The target is a HicB-like antitoxin of toxin-antitoxin system domain-containing protein from Providencia.

Target sequence: MFTYPVKLEKDKATGMYVASCRDLPLMNSVGDSIQCTLQESIHGLVTAVSIEIDEGRTIPSGSKIKNGEYAIPLPEWVATKASLHNAMIESGLQNTE

Starting minibinder sequence: MIKDYLRALRIQIKHAKNKKQIKFLMVVLERKIKAHKDDISDELYELIEEMVEEVIEKIEDDDFDLEDVIEFLEEAEKEIFKKLDI

The predicted pose of the binder on its target:
Amino acid sequence: MFTYPVKLEKDKATGMYVASCRDLPLMNSVGDSIQCTLQESIHGLVTAVSIEIDEGRTIPSGSKIKNGEYAIPLPEWVATKASLHNAMIESGLQNTE
Amino acid sequence: MIKDYLRALRIQIKHAKNKKQIKFLMVVLERKIKAHKDDISDELYELIEEMVEEVIEKIEDDDFDLEDVIEFLEEAEKEIFKKLDI
Repeated sequence: MFTYPVKLEKDKATGMYVASCRDLPLMNSVGDSIQCTLQESIHGLVTAVSIEIDEGRTIPSGSKIKNGEYAIPLPEWVATKASLHNAMIESGLQNTE
Repeated sequence: MIKDYLRALRIQIKHAKNKKQIKFLMVVLERKIKAHKDDISDELYELIEEMVEEVIEKIEDDDFDLEDVIEFLEEAEKEIFKKLDI
């Protein structure tokens, strides 16, 4: 299942928030508020997953949420693409193309 | 992993709603690159820092054009990717 634990950290100097995901190191989103940053987190997850797909890497399932984390699901069309991609890797169909 | 971070950053900047978000994304990039400073050449590190400085200068203009910033990032990434030989 592609629902990811997203952590928000407030930067004291700017008052901005940064969102990150321990399952997807390429995911970083920023915003002026918690709500804005969570909205940006959807795009950040999609970006990270899309790059992993382009690079031919397996898309990890989301880890179990920890205290203080937000559970953010991938949009269904991205989750479908990620599932197909992982299945192609498992079957050995993902070579050059 | 720097190639993937730069690509992810450019995509996030394209989605950014204001220059404050763009500026903070550059701060996040600098923090990630500094954490890997020992794993990259001084030349590559300086190129990335110059890229960050140029982006900050471009967005401080009241009339900055996001398309110009994205185009600059695309060209800078090409140069950086050549140095990474990936």

All structures and outcomes here come from computation, and none has been measured in an assay.

The first trial sets Phe24Lys, in the binder's second helix, against the starting design, and predicted binding is indistinguishable. Like the phenylalanine, the lysine lies against target Asp11, Met16, Val18 and Val30. It adds a salt bridge to Asp11, but binder Arg31 loses its own, so one charge pair may simply replace another. Phe24 stays.

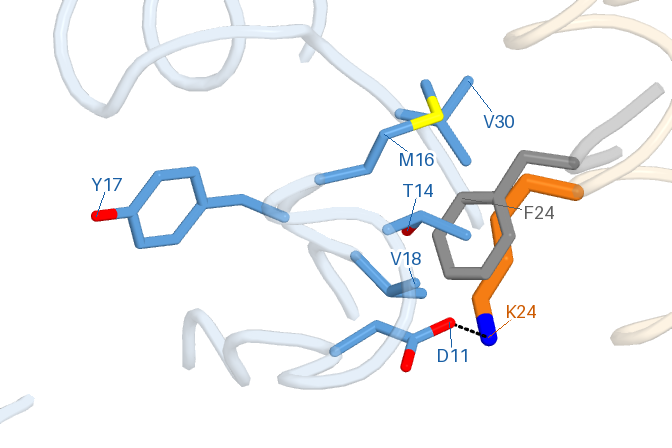
Phe24Lys is shown with the old side chain in gray, the new one in orange and target residues, including Asp11, Met16, Val18 and Val30, in blue. Throughout, dashed lines are the polar contacts of just the one model drawn; the discussion ignores those that don't recur across predictions.

Following Ala8Leu, in the first helix, the binder is predicted to hold the target far less tightly. The alanine only grazes target Leu26, Thr47 and Ile51. Leucine presses against Leu26 and Ile51, but binder Asp4 and Val28 lose packing, and binder Gln12 switches its hydrogen bond from target Thr47 to Asn28. The extra bulk probably disturbs a close fit.

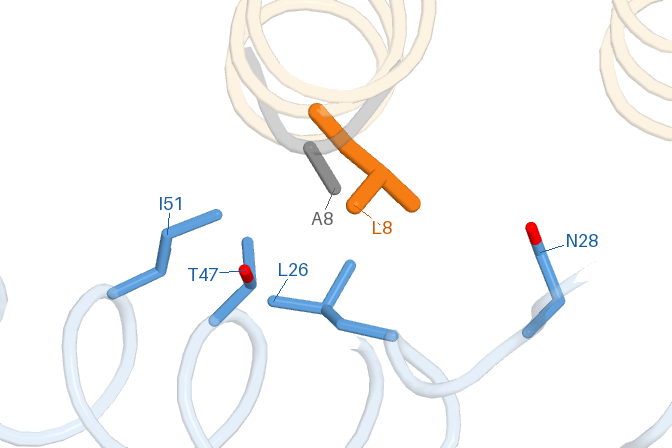
Ala8Leu is shown with target Leu26, Asn28, Thr47 and Ile51.

In modelled binding, the Asp4Glu variant is essentially unchanged. At this first-helix position, either acid rests on target Leu26 and Ile51 and pairs with Arg57, while lying near the like charge of Glu55. The longer glutamate also touches Glu55, and binder Arg7 loses its packing against target Asp54, with no apparent net effect. Asp4 is retained.

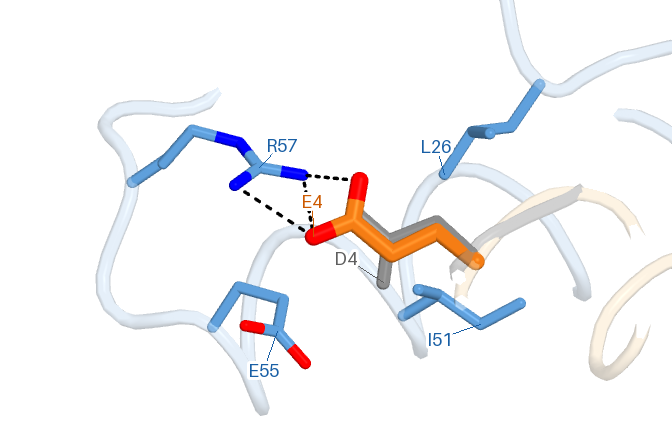
Asp4Glu is shown with target Leu26, Ile51, Glu55 and Arg57.

Asp4Trp is compared with the starting design, still the best so far, and its predicted binding is far inferior. Tryptophan covers target Leu26, Ile51, Glu55 and Arg57, but cannot form the aspartate's salt bridge to Arg57. Binder Arg7 also loses its bridge to target Asp54. Since glutamate is tolerated, charge pairing seems to matter more here than added surface.

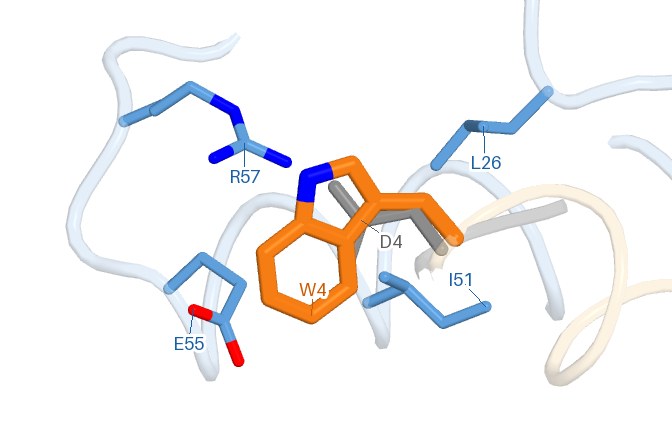
Asp4Trp appears beside target Leu26, Ile51, Glu55 and Arg57.

With Ala8Pro, the binder is expected to bind much more weakly. The variant cannot be placed reliably on the target, so there are no new contacts to compare with the alanine's light ones. Proline lacks the backbone amide hydrogen that a helix relies on, and it may distort the first helix.

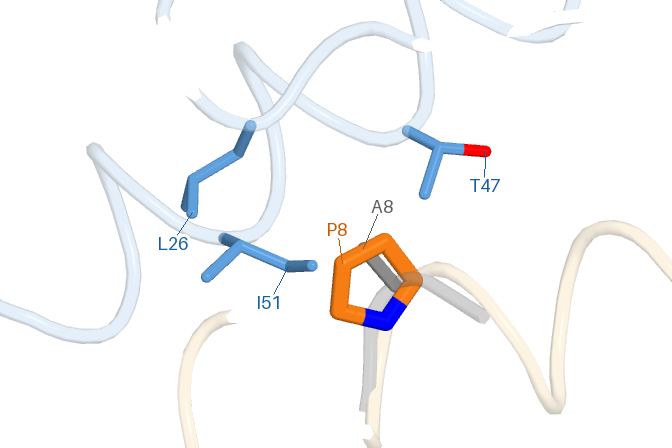
The Ala8Pro site is shown with target Leu26, Thr47 and Ile51.

Computed binding is about the same for Ile11Lys, in the first helix. Both side chains lie against target Thr47 and Ile51, which suggests that the hydrocarbon stretch of lysine can stand in for isoleucine. Binder Arg7 loses its packing against target Asp54, and the mutation is not carried forward.

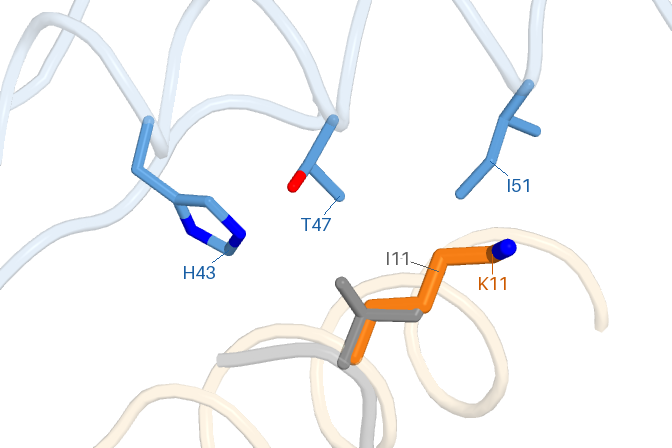
Ile11Lys is shown with target His43, Thr47 and Ile51.

His15Lys, further along the first helix, is set against the starting design, and its predicted binding is inferior. The histidine rests against target His43, whereas lysine only brushes His43 and Thr47. The flexible, charged chain may suit this spot less well than the compact ring does.

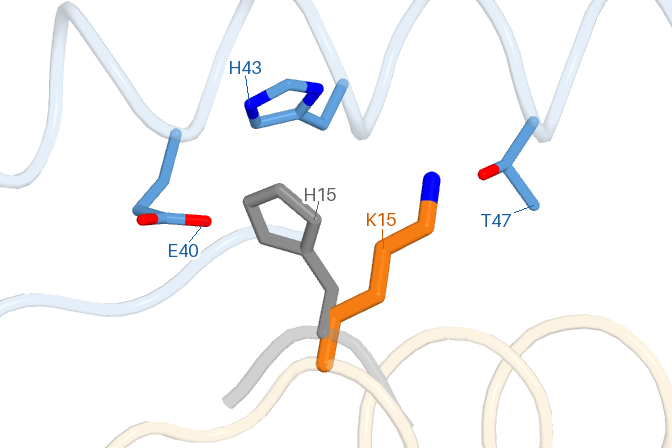
His15Lys appears beside target Glu40, His43 and Thr47.

Following Gln12Met, in the first helix, the binder is predicted to bind more tightly. Glutamine's hydrogen bond to target Thr47 gives way to methionine's packing against Ser29, His43 and Gly44, a patch that seems to suit a long, pliable side chain. Elsewhere, binder Tyr5 meets target Asn28, binder Gln21 meets target Met16, and binder Lys32 hydrogen-bonds to the backbone of target Pro25, although binder Arg7 loses some packing. This becomes the best design so far.

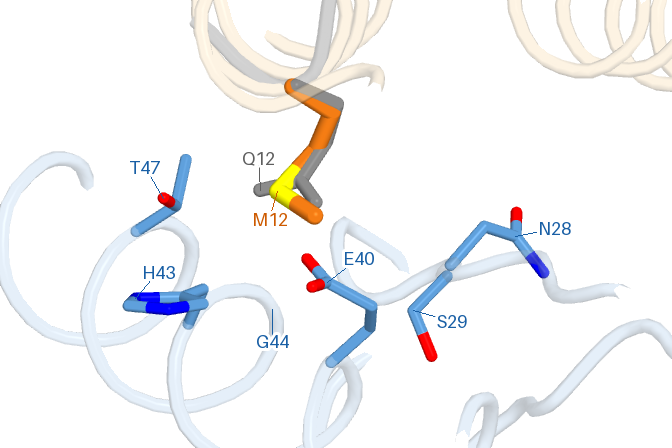
Gln12Met is shown with target Ser29, His43, Gly44 and Thr47.

In modelled binding, the Met12His variant of this new design is severely impaired. Histidine gives up methionine's contacts with target Ser29, His43 and Gly44, and instead leans on Asn28 and bonds to its backbone. Binder Tyr5 loses its packing and hydrogen bond with that asparagine, and binder Gln21 leaves target Met16. The shorter, rigid ring may be competing with Tyr5 instead of filling methionine's place.

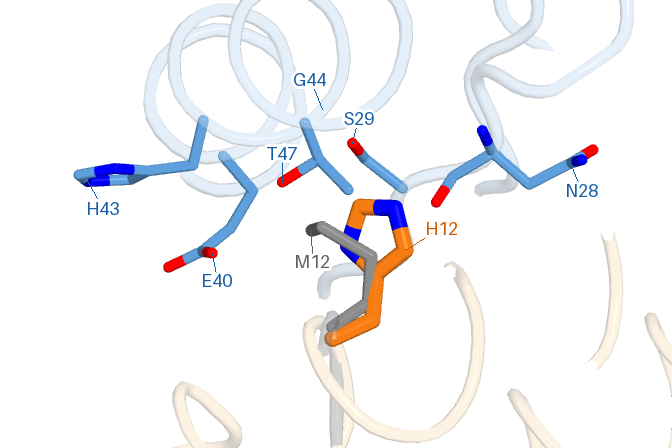
Met12His is shown with target Asn28, Ser29, His43 and Gly44.

Asp65Ser is compared with the Met12 design, and predicted binding is indistinguishable. Neither residue makes lasting contact with the target from this binder loop, which probably explains the lack of effect. Asp65 stays.

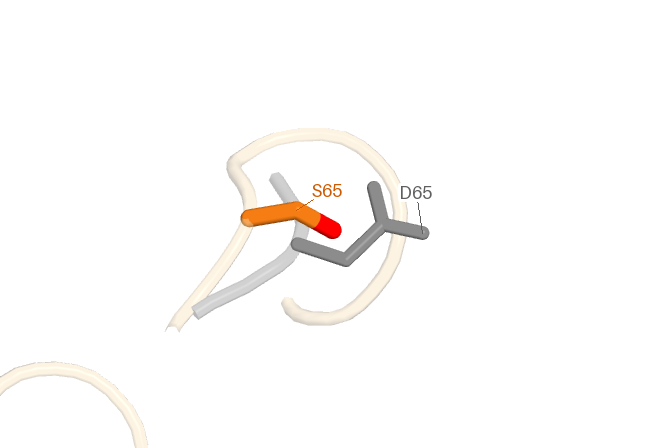
Asp65Ser is shown with no target residue near enough to draw.

With Met12Arg, the binder is expected to hold the target more tightly than the Met12 design does. Arginine keeps the packing against target His43 and Gly44, though not Ser29, restores the hydrogen bond to Thr47 and adds a salt bridge to Glu40. Its long stem appears to do much of methionine's job while its charged tip finds polar partners. Binder His15 no longer rests on target His43. The Arg12 variant is now the best design so far.

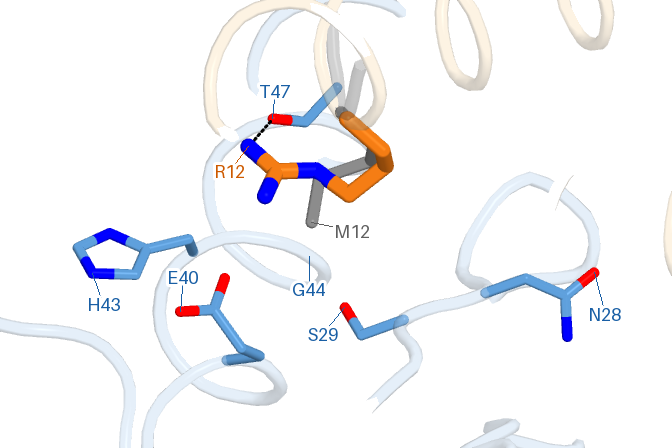
Met12Arg appears beside target Glu40, His43, Gly44 and Thr47.

Computed binding is impaired when His15Arg is added to that design. The histidine now has no stable target contact, whereas arginine forms a salt bridge with target Glu40 and both touches and hydrogen-bonds to His43. Binder Arg12 gains contacts too, so the contacts do not explain the decline.

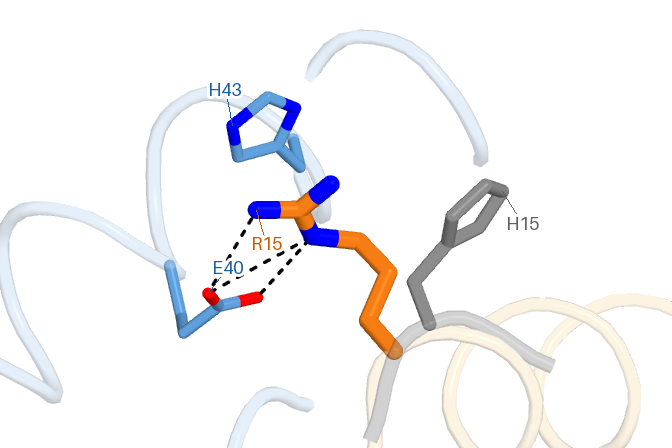
His15Arg is shown with target Glu40 and His43.

Lys32Asn, in the second helix, is set against the Arg12 design, and its predicted binding is far inferior. Asparagine seems too short to make lysine's hydrogen bond to the backbone of target Pro25, and it only grazes Asn28. Binder Tyr5 also loses its hold on target Asn28, and binder Arg12 trades its hydrogen bond to target Thr47 for one to the Glu40 backbone.

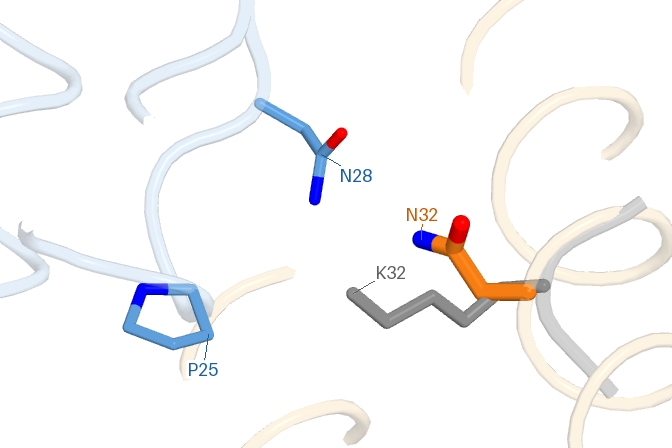
Lys32Asn is shown with target Pro25 and Asn28.

Following Gln21Ser, in the second helix, the binder is predicted to bind far less tightly. Glutamine lies across target Met16 and Val30, which serine hardly reaches. Further along the helix, binder Val28 parts from target Asn28 and binder Lys32 loses its bond to target Pro25. Glutamine's length may therefore help to seat the whole helix.

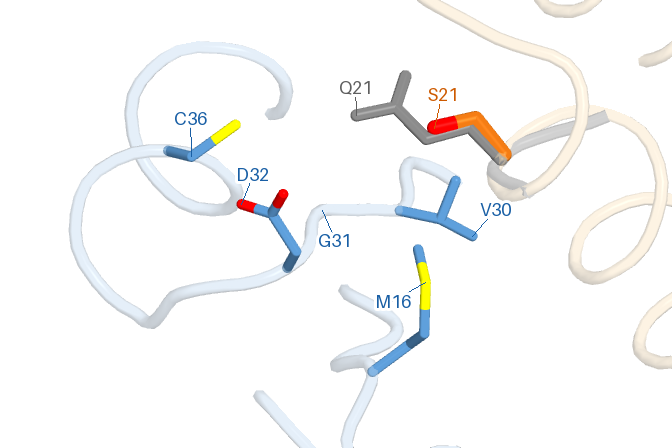
Gln21Ser appears beside target Met16, Val30, Gly31, Asp32 and Cys36.

In modelled binding, the Tyr5Phe variant is impaired. The first-helix ring still sits against target Leu26 and Asn28, but the hydrogen bond to Asn28 disappears along with the hydroxyl. Binder Lys32 also loses its bond to target Pro25, suggesting that the hydroxyl steadies neighbouring contacts as well.

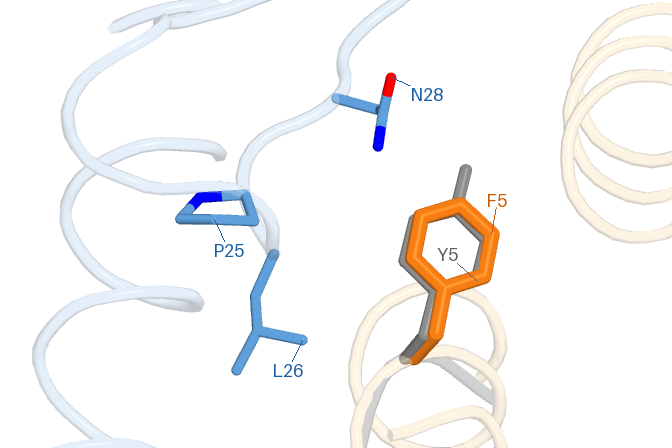
Tyr5Phe is shown with target Pro25, Leu26 and Asn28.

Leu25Thr, in the second helix, is compared with the Arg12 design, and its predicted binding is much poorer. Leucine nestles against target Val30, while the smaller, more polar threonine only skims Val30 and Asn28. Binder Gln21 gains a hydrogen bond to the Val30 backbone, but binder Tyr5 and Arg12 lose theirs to target Asn28 and Thr47, respectively. The new bond apparently cannot make up for these and the lost hydrophobic packing.

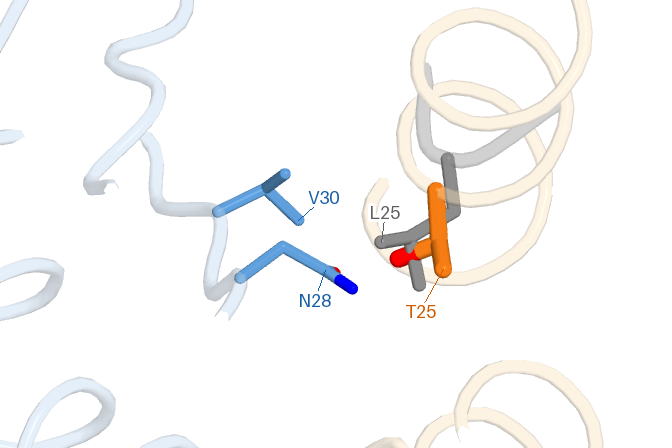
Leu25Thr is shown with target Asn28 and Val30.

The best design overall differs from the start only by Gln12Arg, reached by way of methionine. It is predicted to bind far better than the starting design, and its interface is modelled with confidence.

Final sequence: MIKDYLRALRIRIKHAKNKKQIKFLMVVLERKIKAHKDDISDELYELIEEMVEEVIEKIEDDDFDLEDVIEFLEEAEKEIFKKLDI

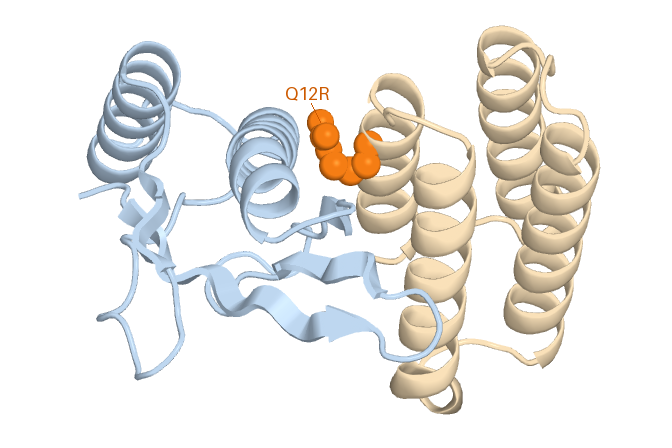
The final complex is shown with the target in pale blue, the binder in pale orange and the Gln12Arg side chain as orange spheres.

For this target, the predictions favor a long, flexible side chain at binder position 12 that reaches target His43 and Gly44. Arginine, which also engages target Glu40 and Thr47, does best of those tried. Elsewhere on the first helix, they favor an acid at position 4 facing target Arg57, tyrosine at 5 bonding to target Asn28, a small alanine at 8, and histidine over lysine or arginine at 15.

On the second helix, they favor Gln21 and Leu25, both long enough to cover target Val30, and Lys32, which reaches the backbone of target Pro25. Binder positions 11 and 24 accept lysine, which preserves their packing, without gain. The changes to avoid, on these predictions, are tryptophan at 4, loss of the hydroxyl at 5, leucine or proline at 8, histidine at 12, and shorter side chains at 21, 25 or 32.